Designing a minibinder against a bacterial ribonuclease P protein

The target is the protein component of bacterial ribonuclease P: MKSAPRPDRILPSRESYAFPKSLRLLKRAEFVNLKSSRRRFHTDHFILVFKSNELGTQRLGLSVSKRTGSAVRRNRMKRLLRECFRLHRPEFPAGCDTLIIGKRFEPCINLRLVEQEIESIIVSAQ

The starting binder has 82 residues: MAEGLSKKEFGRLLKLILSEFLGDALPPNDEHTFIKDGKKSRQSFSYDENGEAVFPPDFDFDYVYEFMRDNFPDKMEELRRQ

The two are predicted to dock like this:
Amino acid sequence: MKSAPRPDRILPSRESYAFPKSLRLLKRAEFVNLKSSRRRFHTDHFILVFKSNELGTQRLGLSVSKRTGSAVRRNRMKRLLRECFRLHRPEFPAGCDTLIIGKRFEPCINLRLVEQEIESIIVSAQ
Amino acid sequence: MAEGLSKKEFGRLLKLILSEFLGDALPPNDEHTFIKDGKKSRQSFSYDENGEAVFPPDFDFDYVYEFMRDNFPDKMEELRRQ
């Protein structure tokens, strides 16, 4: 006899809270292909490029230059960018891979700053 | 351009700075949208078969120079010393 699952113990799936591998650009060739894109969007801290894919979903690639800072700073920037993508995924171009290149770090960088700059790029790309 | 850079020198400067983040690939045409303080500026240029930058007549050299200076101040100063 299968026991009924408890509704209040059900945690959201990894796709609801985490950044699953299906949404990540993992192959070097995919990064190289995106970096050769002809349309680039620059803000104070980021460069974004978008490219249609044949997957019917959005994926995210992150490239944070070693010139932006220490490994700790680069990892913090990556975490903020992944959180921004996860929270605002419907606003990113549908059916596209998005590459976000971190070019400059500020010690006070936070999610609000990231969201403001990324949203400005997404609006400009429409 | 403020510091007396020729168009050719400016194109090489752009290539050096952008390749650091975008790699060594030179697409036939580059469209760049710069967004600062809620303002948007679309600037396009290309590289010819010899790798030299070709700028359209309406390219805003002062704007792009200032954007690059503001975003890469140490790099711009280093390159000017050479």

The site centers on an exposed target strand running through Arg39, Arg40, Phe41 and His42, which the binder's first strand pairs with. Nearby, the binder's first helix approaches the target's nonpolar Ile47, Val49 and Ile101. The target's Lys35, Arg38, Arg67, Lys103 and Arg104 make the surroundings strongly positive.

All structures and outcomes here are computed, and none is measured. Each design alters the template, meaning the best binder so far, and substitutions always refer to binder residues.

The first design combines Leu22Tyr and Asn29Thr. Leu22, in the first helix, rests against the target's Arg40, while Asn29, in the first strand, only grazes its Arg38. The pair is expected to hurt. The variant cannot be placed reliably on the target, so its contacts are unknown. A hydroxyl may be unwelcome near the nonpolar patch, but either substitution could be responsible.

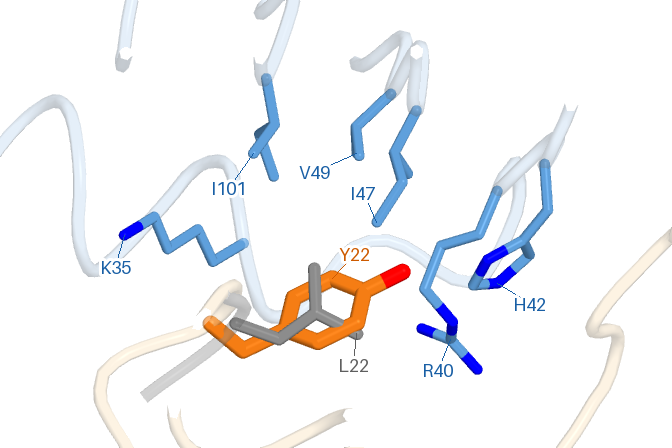
Leu22Tyr near the target's Arg40, Ile47, Val49 and Ile101, with the old side chain gray, the new one orange and target residues blue. Throughout, dashed lines are the polar contacts of just the one model drawn; some don't hold up in repeat predictions, and the text doesn't count them.

Next come Glu20His and Phe34Val. Glu20, in the first helix, forms a salt bridge with the target's Arg67, and Phe34, in the first strand, lies against its His42. This design comes out far behind in the prediction, with no dependable binding geometry. It gives up both a negative charge and an aromatic ring, and their costs cannot be separated.

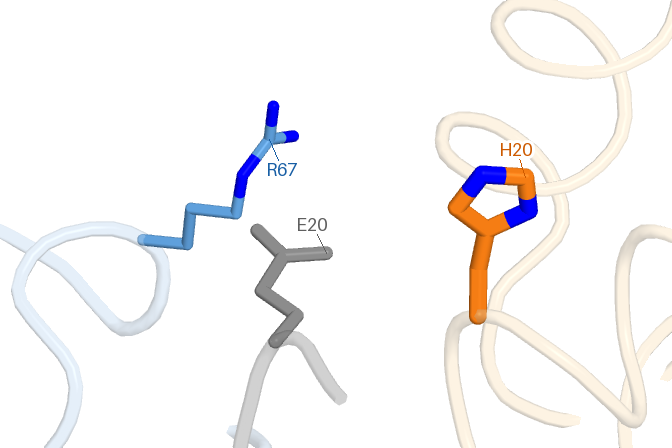
Glu20His, overlaid on the template's pose, with the target's Arg67.

Phe34Asn changes only the residue that lies against the target's His42. It is expected to hurt badly, and the binder's placement becomes uncertain. A small polar amide probably cannot replace the broad face that phenylalanine offers the histidine ring.

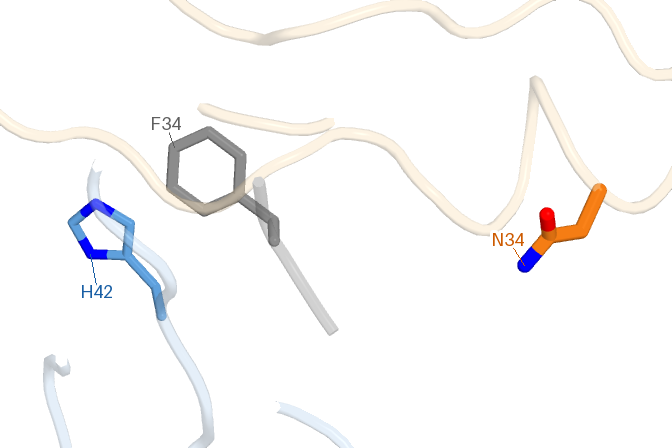
Phe34Asn, overlaid on the template's pose, with the target's His42.

Asp30Tyr replaces a first-strand residue that forms a salt bridge with the target's Arg40. The variant falls behind in the prediction and has no trustworthy pose. Both charge and size change here, and one possibility is that the ring is too bulky for the start of the paired strand.

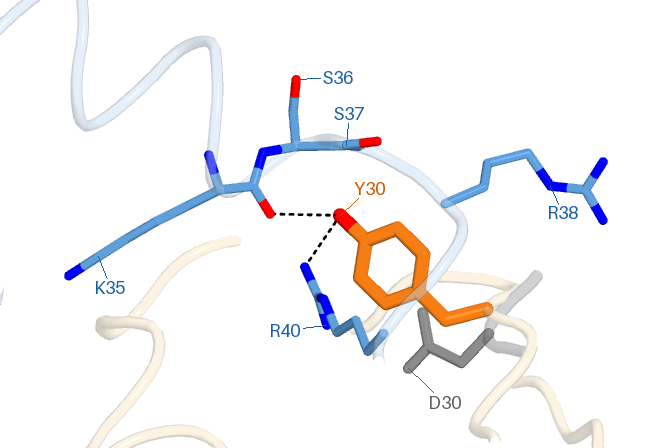
Asp30Tyr beside the target's Ser37, Arg38 and Arg40.

In the second helix, Asn71His alters a residue that hydrogen-bonds to the target's Lys103. This is expected to hurt, and no clear binding mode emerges. Histidine can also accept a hydrogen bond, but its larger, stiffer ring may not present the acceptor where the amide does.

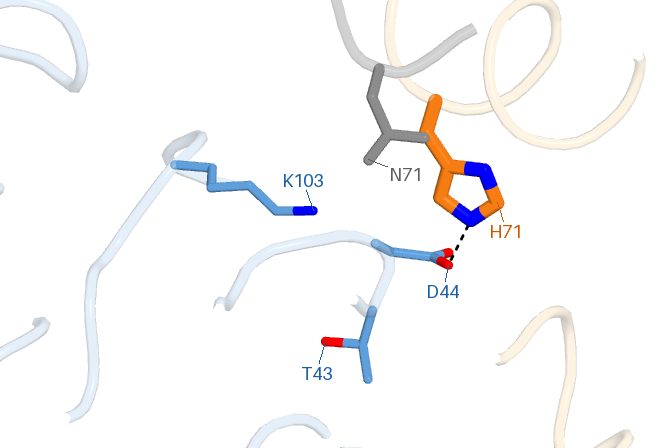
Asn71His with the target's Thr43, Asp44 and Lys103.

Leu22Met exchanges the branched side chain beside the target's Arg40 for a flexible one. It comes out behind in the prediction, without a well-defined complex. Both residues are nonpolar, which suggests that shape matters here too.

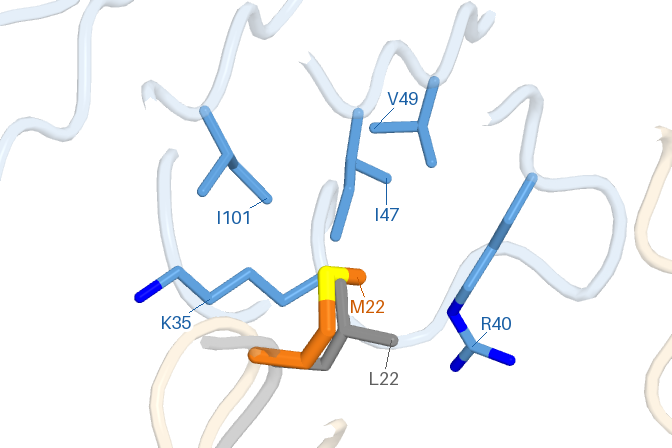
Leu22Met near the target's Lys35, Arg40, Ile47, Val49 and Ile101.

Glu31His acts within the paired strand. Glu31 makes backbone hydrogen bonds with the target's Arg38 and Arg40, and a salt bridge with its Arg39. The substitution is expected to hurt severely, leaving the pose unresolved. Histidine could make the same backbone bonds, so the lost attraction to Arg39 is the likelier cause.

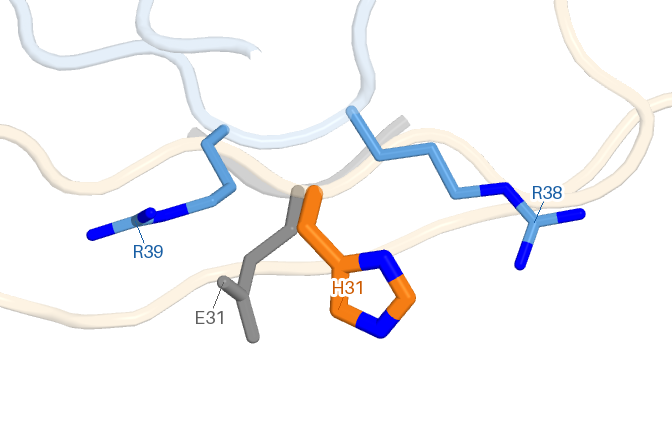
Glu31His with the target's Arg38 and Arg39.

Further along that strand are Thr33Tyr and Ile35Asp. Thr33 pairs through its backbone with the target's Arg40 and His42 and touches its Phe41. Ile35 also pairs with His42 and nestles against the target's Ser120 and Ile121. The prediction puts this design behind, with no reliable placement. Both old residues are beta-branched, a shape that suits strands, and aspartate brings charge to a largely nonpolar contact. Either change could be costly.

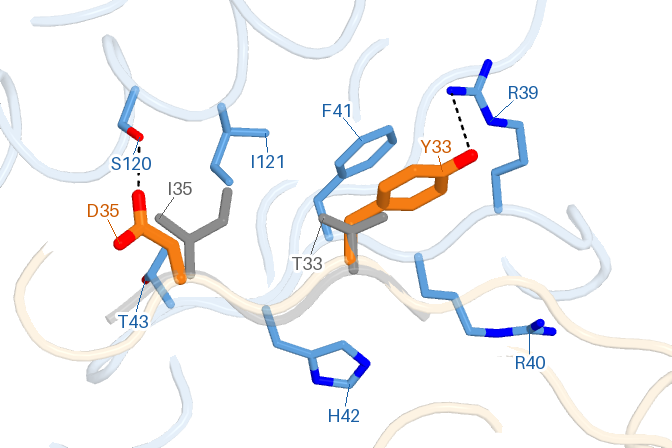
Thr33Tyr and Ile35Asp with the target's Phe41, His42, Ser120 and Ile121.

Leu22His is paired with Lys75Leu. Leu22 contacts the target's Arg40, and Lys75, in the third helix, sits near the like charge of its Arg67. Together they come out far behind in the prediction, and the docking is uncertain. Any relief from repulsion is apparently outweighed, perhaps by a polar ring near the nonpolar patch, though neither change is tested alone.

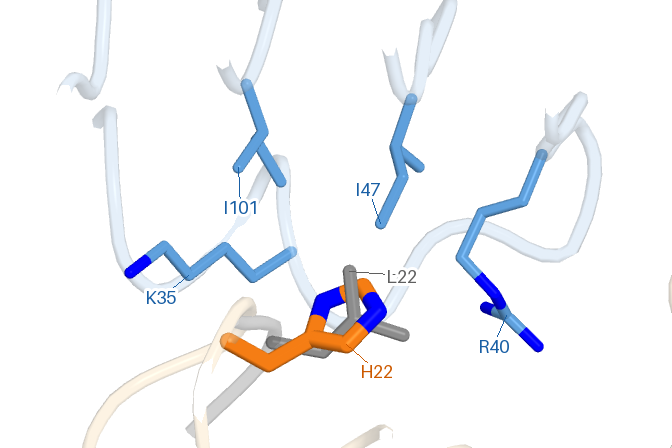
Leu22His near the target's Lys35, Arg40, Ile47 and Ile101.

Another design combines Leu22Phe, again at the contact with the target's Arg40, and Leu26Gln, at a loop position with no lasting target contact. This pair is expected to help and becomes the template. Phe22 keeps Arg40 and also reaches the target's Lys35, Ile47, Val49 and Ile101, while Gln26 makes no consistent contact. A rigid, wholly nonpolar ring plausibly fills this pocket better than leucine, although the gain belongs to the pair.

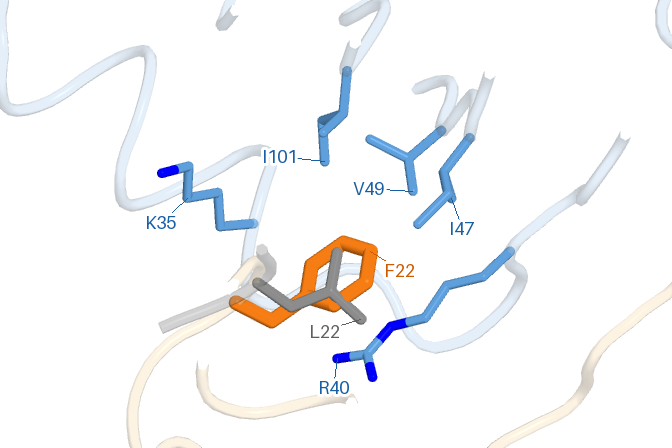
Leu22Phe with the target's Lys35, Arg40, Ile47, Val49 and Ile101.

On this template, Glu20Arg reverses the charge of the residue that forms a salt bridge with the target's Arg67. It is expected to hurt a great deal. Arg20 still touches Arg67 and makes a hydrogen bond involving the backbone, but two positive groups now sit together. Exchanging attraction for repulsion is the likely cause.

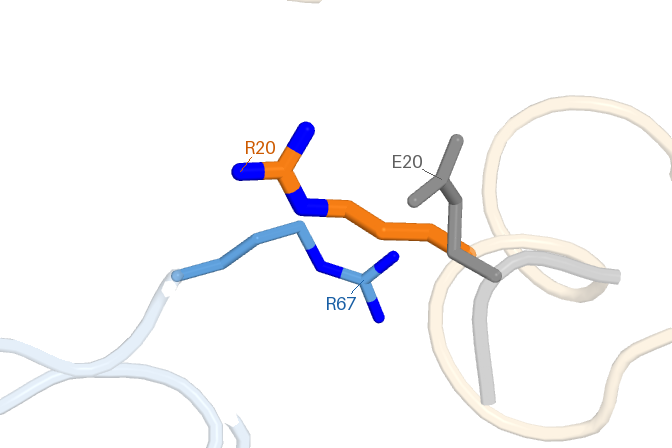
Glu20Arg with the target's Arg67.

Phe22Met replaces the ring that spans the target's pocket from Lys35 and Arg40 to Ile47, Val49 and Ile101. The design lands far behind in the prediction. Met22 retains Lys35, Arg40 and Ile101 but loses Ile47 and Val49. Since the binder's Gln26 is unchanged, this shows that phenylalanine itself matters, probably by covering the pocket's nonpolar floor.

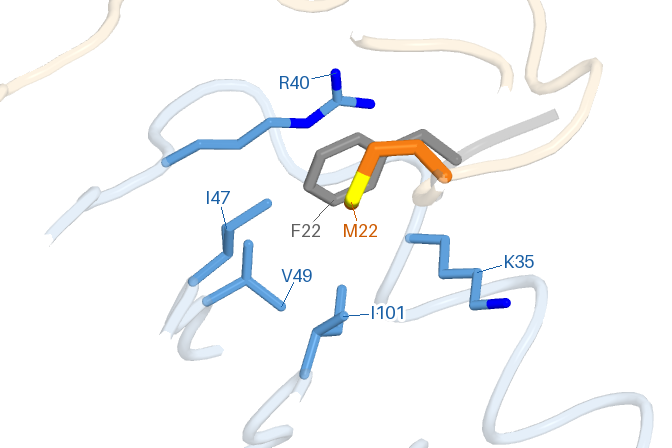
Phe22Met with the target's Lys35, Arg40, Ile47, Val49 and Ile101.

Pro28Lys changes the loop before the first strand, where proline has no persistent contact with the target. It is expected to hurt. Lysine finds no partner either, so the contacts do not explain the result. A looser loop or extra positive charge near a basic surface might contribute.

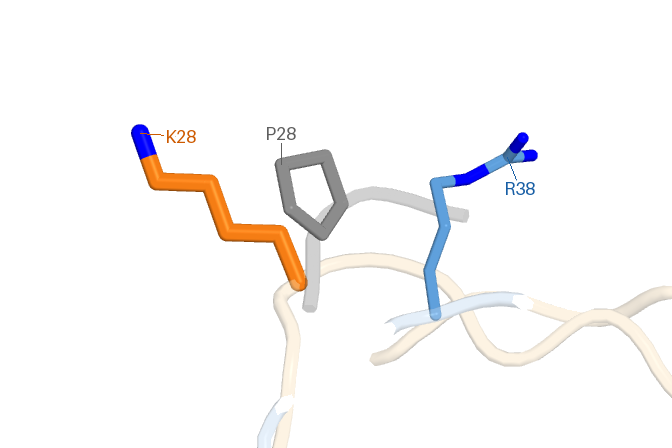
Pro28Lys with the target's Arg38.

Leu18Trp and Asp30Glu come together. Leu18, in the first helix, only brushes the target's Arg40 and His42, while Asp30 has its salt bridge to Arg40. The result is far behind in the prediction, with no credible pose. Both side chains grow, so crowding is plausible at either position, even though the negative charge is preserved.

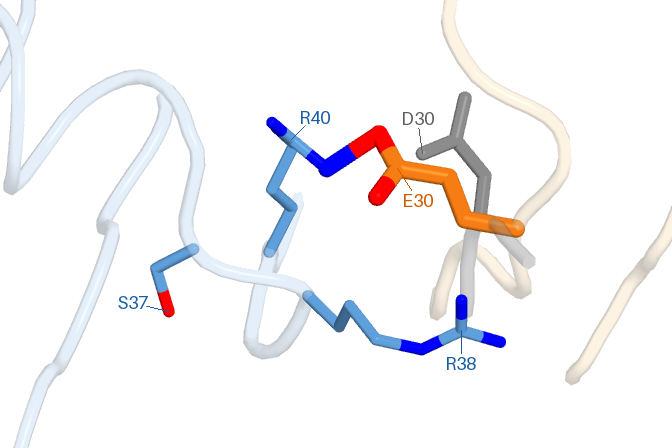
Asp30Glu near the target's Ser37, Arg38 and Arg40.

The next design carries Phe72Tyr and Lys75Arg. Phe72, in the loop after the second helix, leans on the target's Lys103, and Lys75 has no regular target contact in this template. The pair comes out ahead in the prediction and is carried forward. Tyr72 keeps the contact with Lys103 and adds a hydrogen bond, while Arg75 lies near the like charge of the target's Arg67. The new hydrogen bond is the more obvious explanation, but its effect is not isolated.

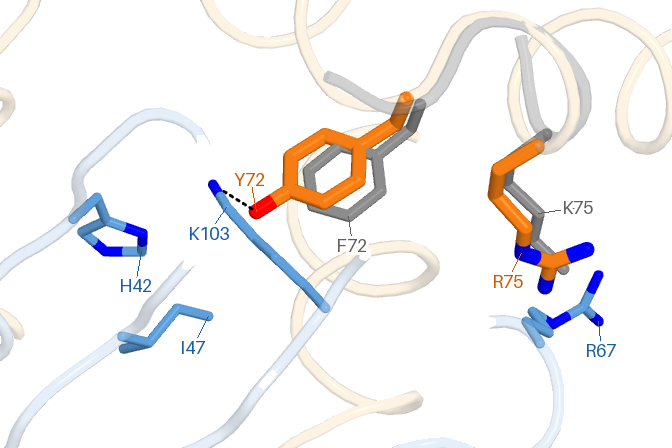
Phe72Tyr and Lys75Arg with the target's His42, Ile47, Arg67 and Lys103.

Asn29Gly and Asn71Glu remove a glancing contact with the target's Arg38 and the amide that hydrogen-bonds to its Lys103, respectively. The combination is expected to hurt. Gly29 remains marginal to the interface. Glu71 gains a salt bridge with the target's Arg104, but loses the Lys103 bond and presses against the target's negative Asp44. Elsewhere, the binder's Phe21 picks up the target's Ser65. Repulsion from Asp44 may outweigh these gains, or glycine may loosen the strand.

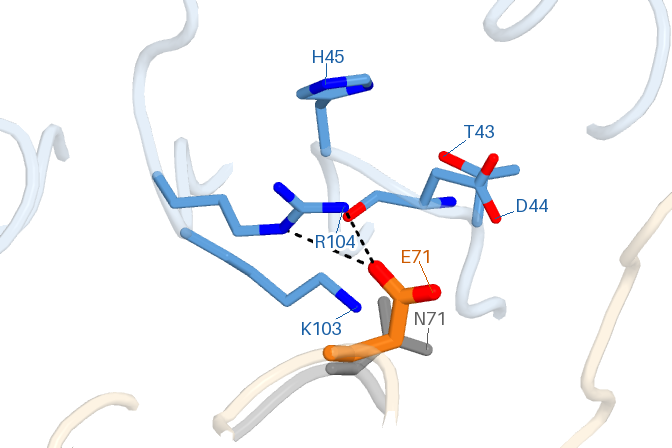
Asn71Glu with the target's Asp44, Lys103 and Arg104.

Glu20Arg returns alongside Ile35Asn. Glu20 holds its salt bridge to the target's Arg67, and Ile35 pairs with the target's His42 while touching Thr43, Ser120 and Ile121. This design is expected to hurt greatly and cannot be positioned with confidence. The charge reversal was already very costly alone, so little can be concluded about asparagine.

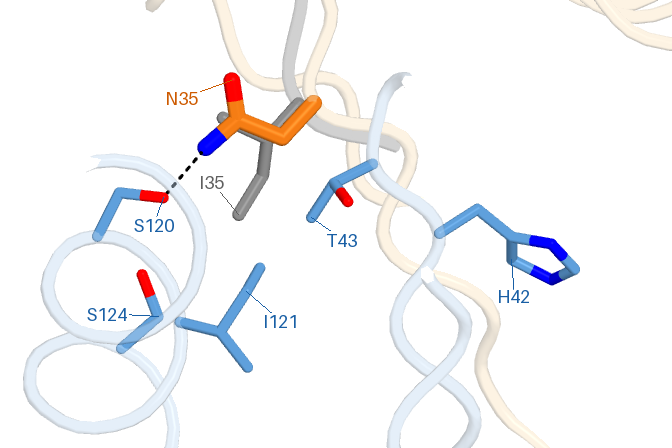
Ile35Asn with the target's His42, Thr43, Ser120 and Ile121.

Asn29Ser shortens the side chain that skims the target's Arg38. It comes out about level in the prediction, and the template keeps asparagine. Ser29 hydrogen-bonds to Arg38, but such a bond at the edge of the interface may be worth little more than one to water.

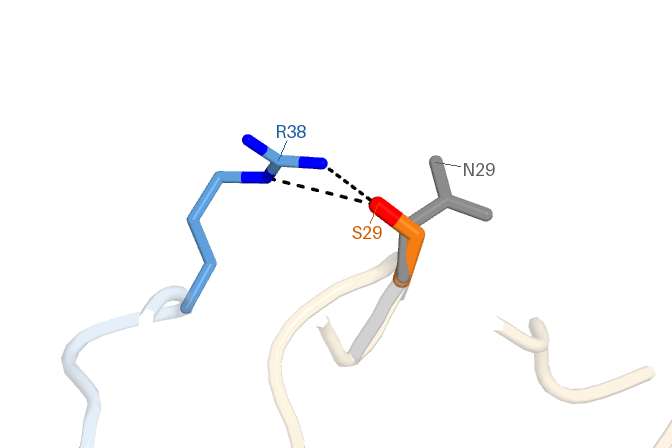
Asn29Ser with the target's Arg38.

Asp30Ser puts a small, neutral side chain in place of the salt bridge to the target's Arg40. It comes out far ahead in the prediction and becomes the template. Ser30 settles against the target's Arg38. The binder's Pro27 gains contact with Arg40 and its Asn71 sits more snugly against Lys103, while its Glu31 loses some close contact with Arg39 but keeps the salt bridge. Serine may let the loop and strand seat better. That would fit the poor showing of the larger tyrosine and glutamate, although glutamate was not tested alone.

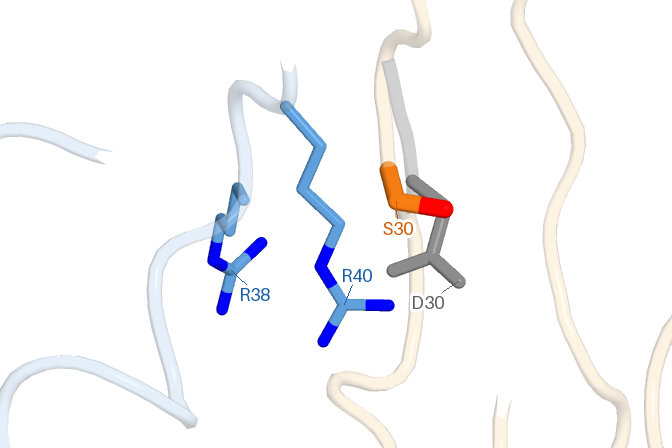
Asp30Ser with the target's Arg38 and Arg40.

This design is the best overall. It carries Leu22Phe, Leu26Gln, Asp30Ser, Phe72Tyr and Lys75Arg, and comes out far ahead of the start, with a confidently predicted interface in which its Gln26 and Asn29 also hydrogen-bond to the target's Arg40 and Arg38, respectively.

Its sequence is: MAEGLSKKEFGRLLKLILSEFFGDAQPPNSEHTFIKDGKKSRQSFSYDENGEAVFPPDFDFDYVYEFMRDNYPDRMEELRRQ

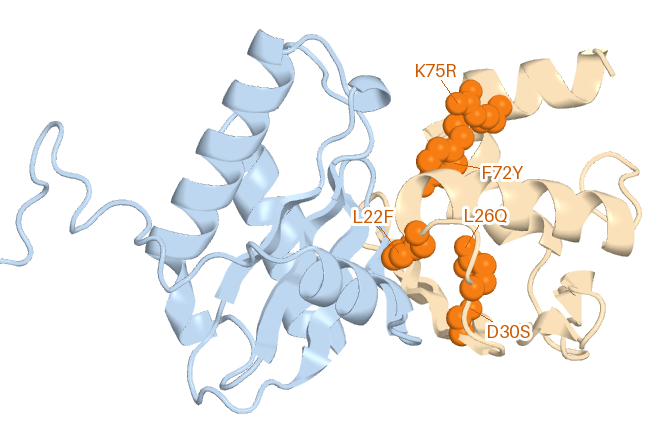
The final complex, with the target pale blue, the binder pale orange and the side chains that differ from the start as orange spheres.

For this target, the predictions favor a binder strand that pairs through positions 31, 33 and 35 with the target's backbone from Arg38 to His42. Along it, they favor a small serine at 30, glutamate at 31 facing the target's Arg39, and an aromatic ring at 34 against its His42. Beta-branched residues at 33 and 35 look worth keeping, though the evidence comes only from combined substitutions.

In the binder's first helix, the predictions favor an acid at 20 for the target's Arg67 and phenylalanine at 22 reaching its Ile47, Val49 and Ile101, beside the unaltered Phe21. Around the target's Lys103, they favor neutral hydrogen-bonding partners: asparagine at 71 and, less certainly, tyrosine at 72.

The changes to avoid, on these predictions, are a positive charge at binder position 20, lysine in place of Pro28, bulk at 30, and flexible or polar replacements at 22. Although the site is basic, an acid is not favored everywhere: the salt bridges from 20 and 31 appear valuable, while the one from 30 is better given up.